A binder for the Mini-circle protein of Actinomycetes has to recognize a site where tryptophans and an isoleucine lie among acidic side chains, mostly on loops. The chemical problem is to cover the nonpolar groups without stripping water from carboxylates and backbone groups that then find no partner.

Target sequence: MTEINIGQEPPLAGTEVEALIGSLNRMRGYLLWKCGGLDAAGIRATLGPSTLTLGGLLKHLSAVEAVTFAWKLHGRRPFPPFDEWDWDDGASLFRVEDDDTPESLETLFKESVAKGQALVDEAIATVGLGGDADIADDQGTHANVRRLVYDMIEEYGRHVGHADLIRESVDGLVGEDPSD

Starting minibinder: MKGGFDAETIQAAFDAVNASENKDDRAARRAIAREYFGDDKWEVSMFLRLYRENPRNVPRVIEWLRS

Co-folded model of the target and the binder:
Amino acid sequence: MTEINIGQEPPLAGTEVEALIGSLNRMRGYLLWKCGGLDAAGIRATLGPSTLTLGGLLKHLSAVEAVTFAWKLHGRRPFPPFDEWDWDDGASLFRVEDDDTPESLETLFKESVAKGQALVDEAIATVGLGGDADIADDQGTHANVRRLVYDMIEEYGRHVGHADLIRESVDGLVGEDPSD
Amino acid sequence: MKGGFDAETIQAAFDAVNASENKDDRAARRAIAREYFGDDKWEVSMFLRLYRENPRNVPRVIEWLRS
């Protein structure tokens, strides 16, 4: 099982795989850093008119790991518990339920990252970054593994930015580098 | 009839919804989807999402990535 190493940096002059996966892992670490270590009120707090919450962001990125790397990449059903979600209801992808806890959402995220990374590793080993994912458009053009990993890095980047501002409003945690 | 969530079964479900006079009603689309996917929440809910996003196109499973 792959551990999320908060503060891990991609190598400065690595291979394409090392750089791309290193960037993804750094973003996974940033999300956990900003959304983790909170109490029940902290994971539910909002900022201004937005309905986004730190707990909801953990839940959302967990779900996106499953859809992107199980389904889009391999054509497989998303791993539990996401195979029981209502994917036609966009709000449910961010909803923190009454029985969700900080611990349960952090565990969900860590487990989802581990499963997602294993699926990325399988695809890289079999078809490479330039190889076709299962996903194709209406013209039969397939996304490749590289494209899906870039999409995930962008997804994380957007939501880590949201997490930065929400987290600051909750307990004053700031900065872009967890070692500081 | 229980197929996997594969292109052939999704296509059959699209065709069934598009042939229905009630295709604009989500509950009716869900009832039709359940004939193909049973009570599988992932398959039914993702089908409803795929149809809503691209009702006129016969999708490969992944068409909605481009819209």
């Amino acid at each position: 099982m792959t551990e999320i190493n908060i503060g891990q940096e991609p190598p400065l002059a690595g291979t394409e795989v090392e750089a791309l996966i290193g960037s993804l892992n750094r973003m996974r670490g940033y999300l956990l850093w900003k959304c983790g270590g909170l109490d029940a009120a902290g994971i539910r707090a909002t900022l201004g008119p937005s309905t986004l919450t730190l707990g909801g962001l953990l839940k959302h990125l967990s779900a996106v790991e499953a859809v992107t790397f199980a389904w889009k990449l391999h054509g497989r059903r998303p791993f539990p518990p996401f195979d029981e979600w209502d994917w036609d209801d966009g709000a449910s992808l961010f909803r923190v339920e009454d029985d969700d806890t900080p611990e349960s959402l952090e565990t969900l995220f860590k487990e989802s990252v581990a499963k997602g990374q294993a699926l990325v590793d399988e695809a890289i080993a079999t078809v490479g970054l330039g190889g076709d994912a299962d996903i194709a458009d209406d013209q039969g053009t397939h996304a490749n593994v590289r494209r899906l990993v870039y999409d995930m890095i962008e997804e994380y980047g957007r939501h880590v930015g949201h997490a930065d501002l929400i987290r600051e409003s909750v307990d004053g945690l700031v900065g872009e580098d967890p070692s500081d | 009839m229980k197929g996997g969530f594969d292109a052939e079964t999704i296509q059959a479900a699209f065709d069934a919804v598009n042939a229905s006079e009630n295709k604009d009603d989500r509950a009716a689309r869900r009832a039709i989807a359940r004939e193909y996917f049973g009570d599988d929440k992932w398959e039914v809910s993702m089908f409803l999402r795929l149809y809503r996003e691209n009702p006129r196109n016969v999708p490969r499973v992944i068409e909605w990535l481009r819209s």

Every structure and outcome here reflects a computational prediction of the interface rather than a laboratory measurement. Each mutant is made from the running best, initially the starting design. The binder has 67 residues, so all higher numbers belong to the target.

## Leu65Lys and Arg66Asn

In binder helix 4, Leu65 rests against target Ile135, and Arg66 grazes Asp137. The binder with Leu65Lys and Arg66Asn is predicted to be comparable to the running best, which stays. The pose shifts, Lys65 meets Gly75, and binder Val61 takes over Ile135, perhaps compensating for the leucine.

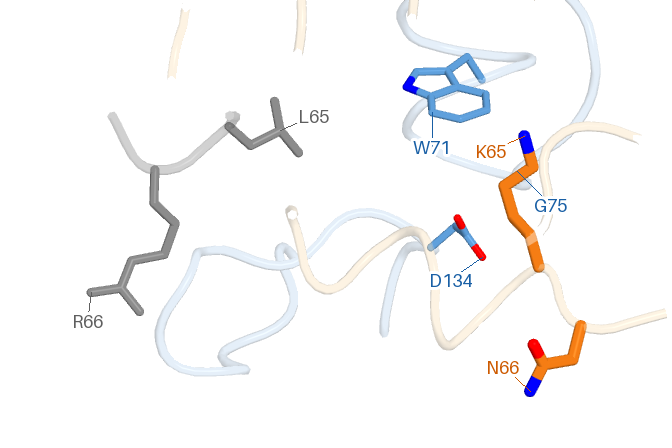
Leu65Lys and Arg66Asn near target Trp71, Gly75 and Asp134, with the old binder laid onto the new pose (old side chains gray, new orange, target blue). Throughout, dashed lines are the polar contacts of just the one model drawn; only those that persist from model to model count as bonds in the text.

## Glu43Leu

Glu43, in binder helix 3, only brushes target Arg77. For the Glu43Leu mutant, predicted affinity improves, and the change is carried forward. Leucine makes equally little contact, but the binder shifts: its Lys2 reaches Asp134 and Ile135, and its Gly3 forms a backbone hydrogen bond with Gly75. The benefit may come from this repositioning.

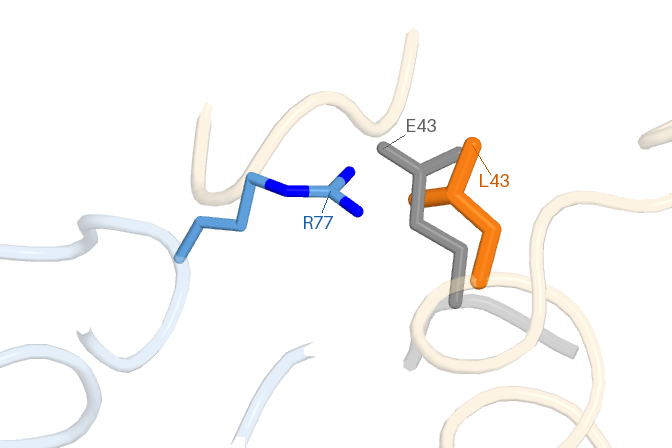
Glu43Leu beside target Arg77.

## Lys2Tyr and Asn54Leu

In the binder's loops, Lys2 touches target Trp71 and Ile135 and forms a salt bridge with Asp134, while Asn54 skims Asp138. Lys2Tyr with Asn54Leu yields a binder expected to grip less firmly than the running best. Tyr2 lies against Gly75 and Asp134, and Leu54 remains marginal. Losing the charge pair is a plausible cost, though neither change is tested alone.

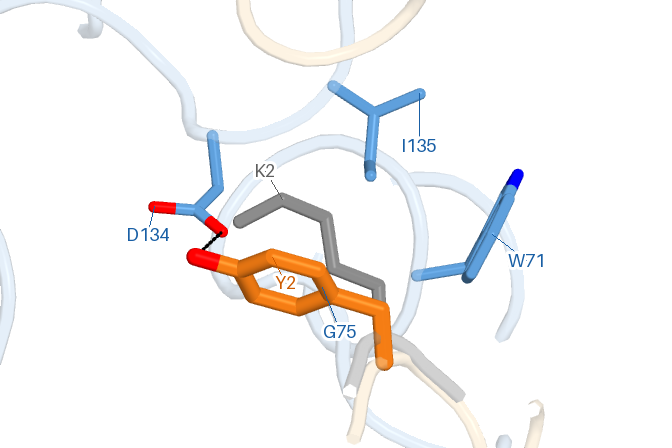
Lys2Tyr with target Trp71, Gly75, Asp134 and Ile135.

## Ile10Met

Ile10, in binder helix 1, has no persistent target contact. The binder with Ile10Met is a stronger predicted hit and becomes the running best. Met10 also stays off the target, although binder Arg26 gains a hydrogen bond to the Asp88 backbone, and Met46 and Arg49 gain contact with Trp71 and Trp87, respectively. The effect is presumably indirect, perhaps through packing within the binder.

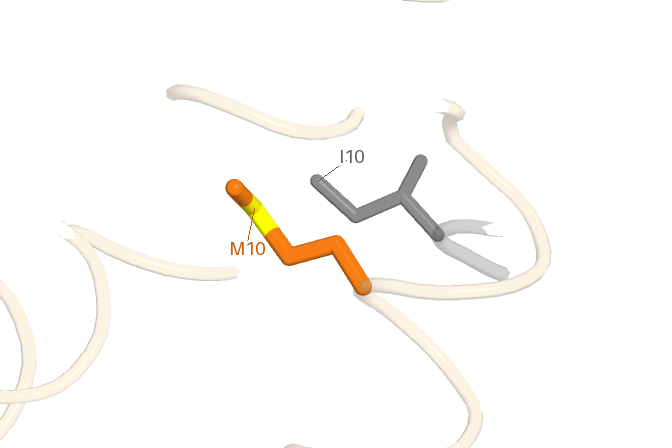
Ile10Met, with no target residue close enough to draw.

## Leu48Phe

Leu48, in binder helix 3, leans on target Asp88. For the Leu48Phe mutant, computed affinity declines. Phenylalanine touches the same residue, so the contacts offer little explanation; a broad, rigid ring may fit less well beside the carboxylate.

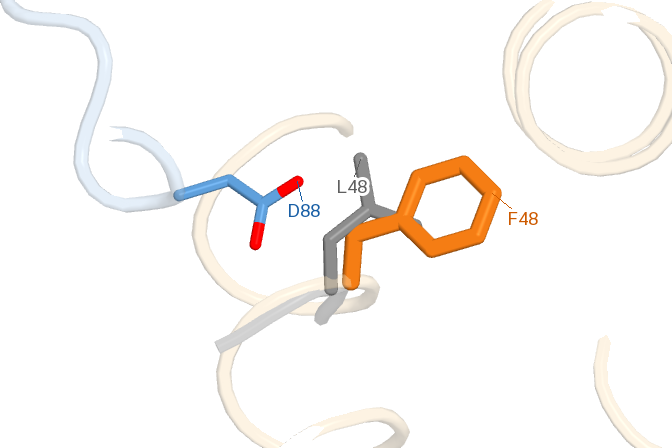
Leu48Phe beside target Asp88.

## Arg30Lys and Trp42Met

Binder Arg30, in helix 2, forms salt bridges with target Asp86 and Asp88, while Trp42, in helix 3, nestles among Trp71, Arg77, Pro78, Asp83 and Trp87. Arg30Lys with Trp42Met yields a binder predicted to grip far less firmly than the running best. Lys30 keeps the charge but loses the bridges, and Met42 misses Trp71. Either loss could matter, since lysine lacks arginine's broad hydrogen-bonding head and methionine covers less surface than an indole.

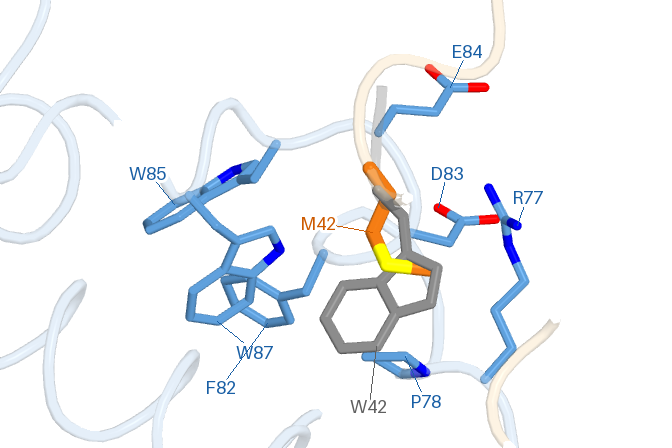
Trp42Met amid target residues including Arg77, Pro78, Asp83 and Trp87.

## Arg60Tyr

Arg60, in binder helix 4, lies against target Asp138. The binder with Arg60Tyr is modelled as a comparable hit, and the running best stands. Tyrosine keeps the contact, suggesting that the positive charge contributes little in this pose.

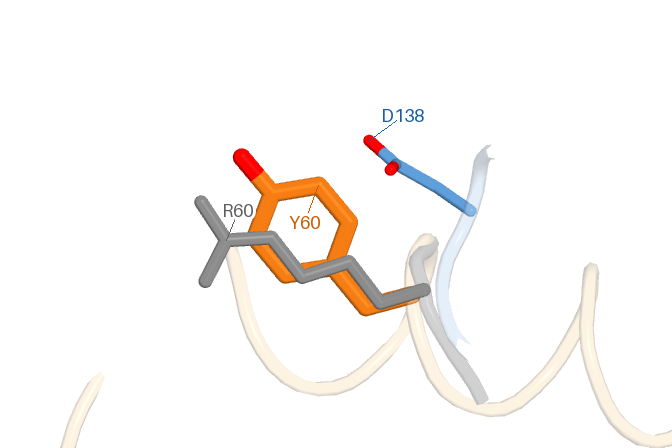
Arg60Tyr beside target Asp138.

## Arg26Leu and Ser45Asn

Binder Arg26, in helix 2, engages both the carboxylate and backbone of target Asp88. Ser45, in helix 3, hydrogen-bonds to the backbones of Trp85 and Trp87. For the mutant with Arg26Leu and Ser45Asn, predicted affinity declines. Leu26 hardly reaches Asp88, and Asn45 keeps the bond to Trp85 but not to Trp87. Both changes remove polar interactions with the same loop, and either may be responsible.

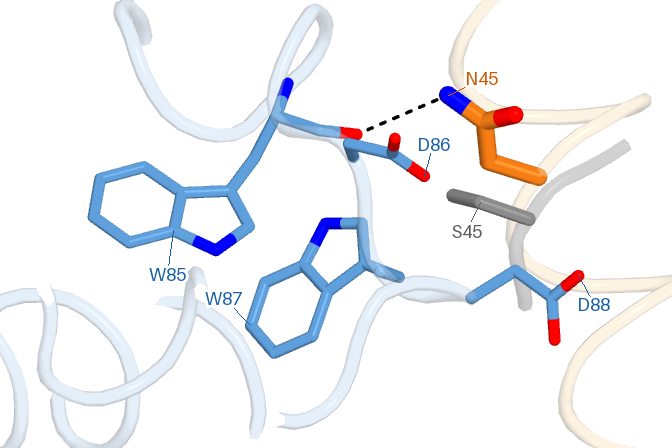
Ser45Asn with target Trp85, Asp86, Trp87 and Asp88.

## Asp40Glu and Leu48Tyr

Asp40, on a binder loop, pairs with target Arg77, and Leu48 contacts Asp88. Asp40Glu with Leu48Tyr yields a binder expected to grip much less firmly than the running best. Both new residues keep their partners, but binder Arg26 and Ser45 lose hydrogen bonds to the Asp88 and Trp85 backbones, and Met46 leaves Trp71. Extra size at either position may push neighboring groups out of alignment.

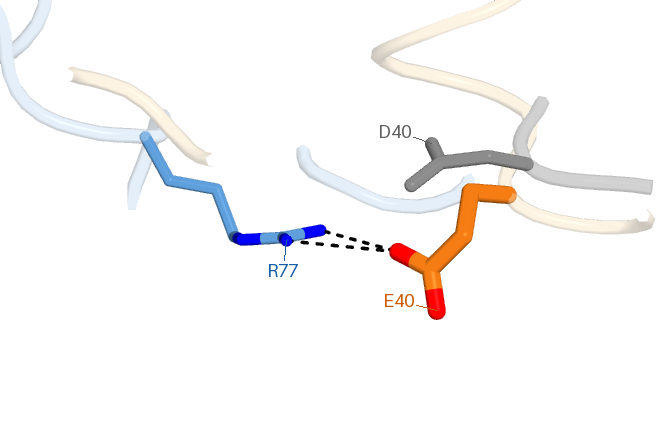
Asp40Glu beside target Arg77.

## Trp64His

Trp64, in binder helix 4, covers target Trp71 and Asp134 through Ala136, and hydrogen-bonds to Asp134. The binder with Trp64His is a comparable hit in the prediction and is not carried forward. In a shifted pose, His64 bonds to the Gly75 backbone and still touches Asp134 and Ile135. New bonds from binder Asn54 and Asn57 to Asp138 may offset contacts lost by Lys2 and Gly3.

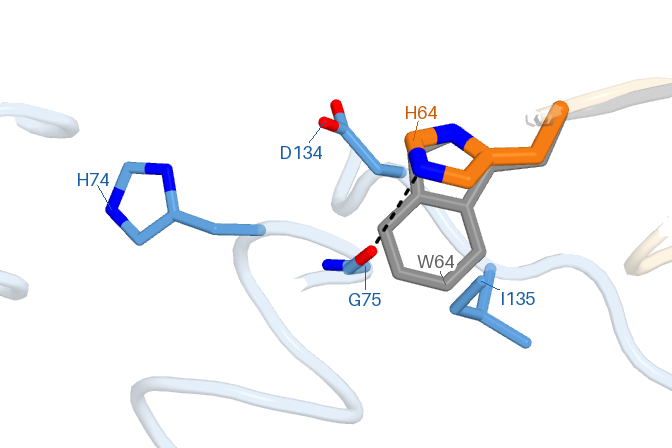
Trp64His near target His74, Gly75, Asp134 and Ile135, with the old binder laid onto the new pose.

## Arg49Val

Arg49, in binder helix 3, rests on target Trp87. For the Arg49Val mutant, computed affinity declines sharply. Valine touches Trp87 and Asp88, while binder Lys2 and Gly3 lose their links to Asp134 and Gly75. Local contacts do not explain so large a drop, though a short, beta-branched side chain may support the helix poorly.

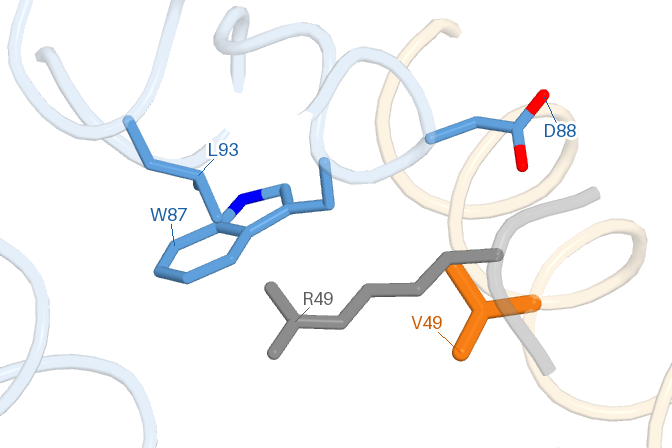
Arg49Val with target Trp87, Asp88 and Leu93.

## Arg49Phe and Asn57Leu

Binder Arg49 again starts against target Trp87, while Asn57, in helix 4, has no lasting partner. Arg49Phe with Asn57Leu yields a binder predicted to grip more firmly, and both changes enter the running best. Phe49 only grazes Trp87 and Asp88. Leu57 settles against Asp137 and Asp138, and binder Asn54 and Arg60 gain hydrogen bonds to Asp138, although Lys2 releases Asp134. Closer engagement of this loop may explain the gain, but neither change can be credited alone.

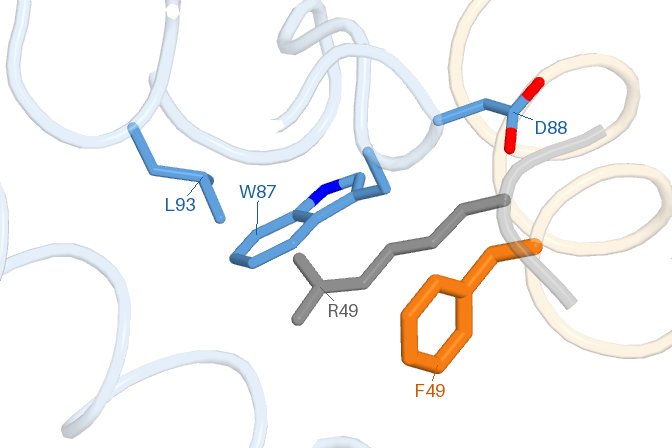
Arg49Phe with target Trp87, Asp88 and Leu93.

## Trp42Phe and Arg60Tyr

Binder Trp42 sits among target Trp71, Trp87 and their neighbors. Arg60 now runs along Asp138 to Gly140, bonding to the Asp138 and Gln139 backbones. The binder with Trp42Phe and Arg60Tyr is a far weaker predicted hit than the running best. Phe42 keeps the same partners, but Tyr60 merely touches Asp138, and binder Asn54 loses its hold there. Tyrosine, tolerated earlier, may be costly now that arginine makes hydrogen bonds; the smaller ring at position 42 may also contribute.

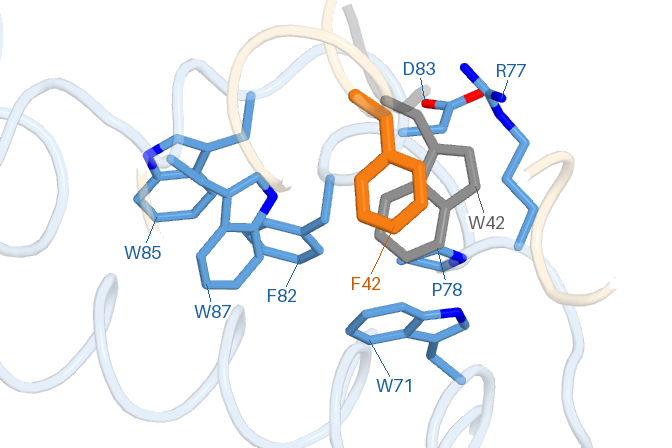
Trp42Phe amid target residues including Trp71, Arg77, Pro78, Asp83 and Trp87.

## Glu21Pro

Glu21 occupies a binder loop without any regular target contact. For the Glu21Pro mutant, modelled affinity holds steady, and the running best is retained. Proline likewise finds no partner, and the loop apparently accepts its restricted backbone.

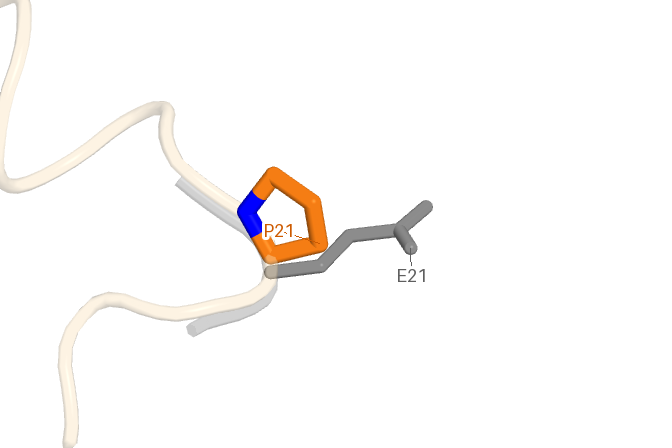
Glu21Pro, with no target residue near enough to show.

## Arg60Ser

Binder Arg60 holds the backbones of target Asp138 and Gln139. Arg60Ser yields a binder expected to grip far less firmly than the running best. Serine scarcely reaches Ala136 and Asp138, while binder Asn54 loses Asp138 and Leu57 loses Asp137. This single change suggests that arginine's reach and hydrogen bonds now support the surrounding contacts.

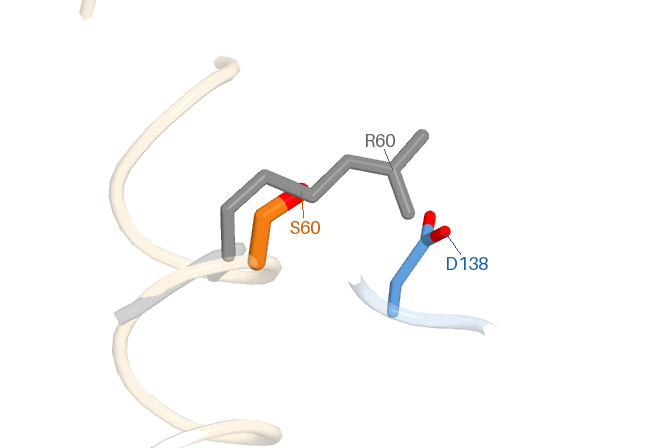
Arg60Ser beside target Asp138, with the old binder laid onto the new pose.

## Arg52Tyr

Arg52, in binder helix 3, forms a salt bridge with target Asp88. The binder with Arg52Tyr is predicted to be a much weaker hit than the running best. Tyrosine makes only glancing contact with Asp88, and the missing charge pair is the likely cause.

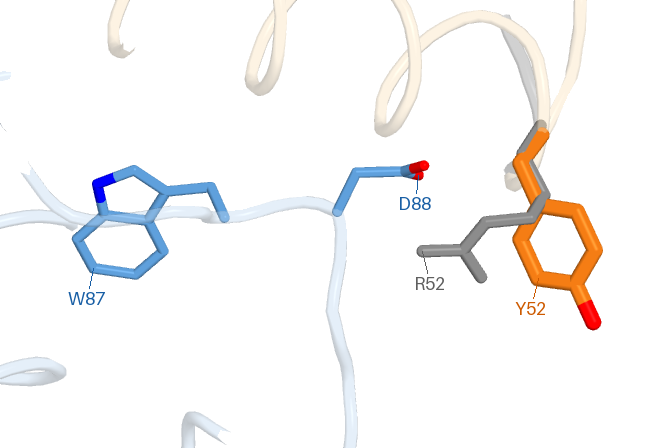
Arg52Tyr with target Trp87 and Asp88.

## What the site asks of a binder

The overall best design carries Ile10Met, Glu43Leu, Arg49Phe and Asn57Leu. It is predicted to bind far better than the start, with a confidently modelled interface.

Final sequence: MKGGFDAETMQAAFDAVNASENKDDRAARRAIAREYFGDDKWLVSMFLFLYRENPRLVPRVIEWLRS

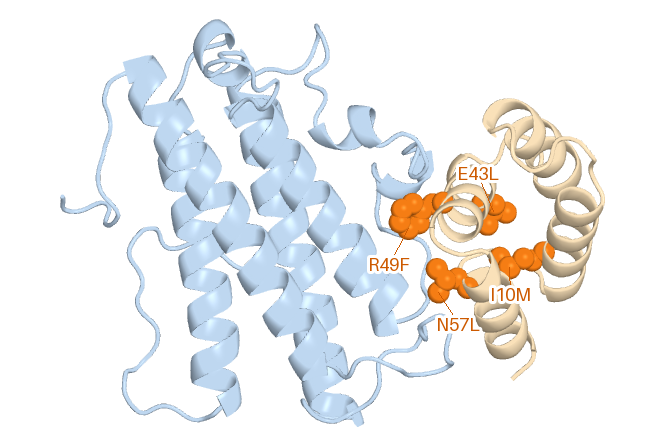
The final complex, with the target pale blue, the binder pale orange and side chains that differ from the start as orange spheres.

The predictions favor an aromatic center bordered by well-placed polar groups. Binder Trp42 spans target Trp71 and Trp87, while Phe5, Val61 and Trp64 add cover on Trp71, although histidine is tolerated at position 64 in an earlier design. Arginines at binder positions 26, 30 and 52 meet target Asp88, with only Arg52 tested alone. The small Ser45 bonds to that loop's backbone, and Asp40 pairs with target Arg77.

Along target Asp137 to Gly140, the favored arrangement combines a polar Asn54, a nonpolar Leu57 and the long hydrogen-bond donor Arg60. Binder Met10 and Leu43 appear to help indirectly, so positions with little target contact also deserve attention.

The predictions disfavor phenylalanine at binder position 48, valine at 49, tyrosine at 52 and serine at 60. Paired changes also caution, less conclusively, against shrinking Trp42 or removing the arginines of helix 2. At this site, keeping a residue's charge or its immediate neighbors does not ensure that predicted affinity is kept.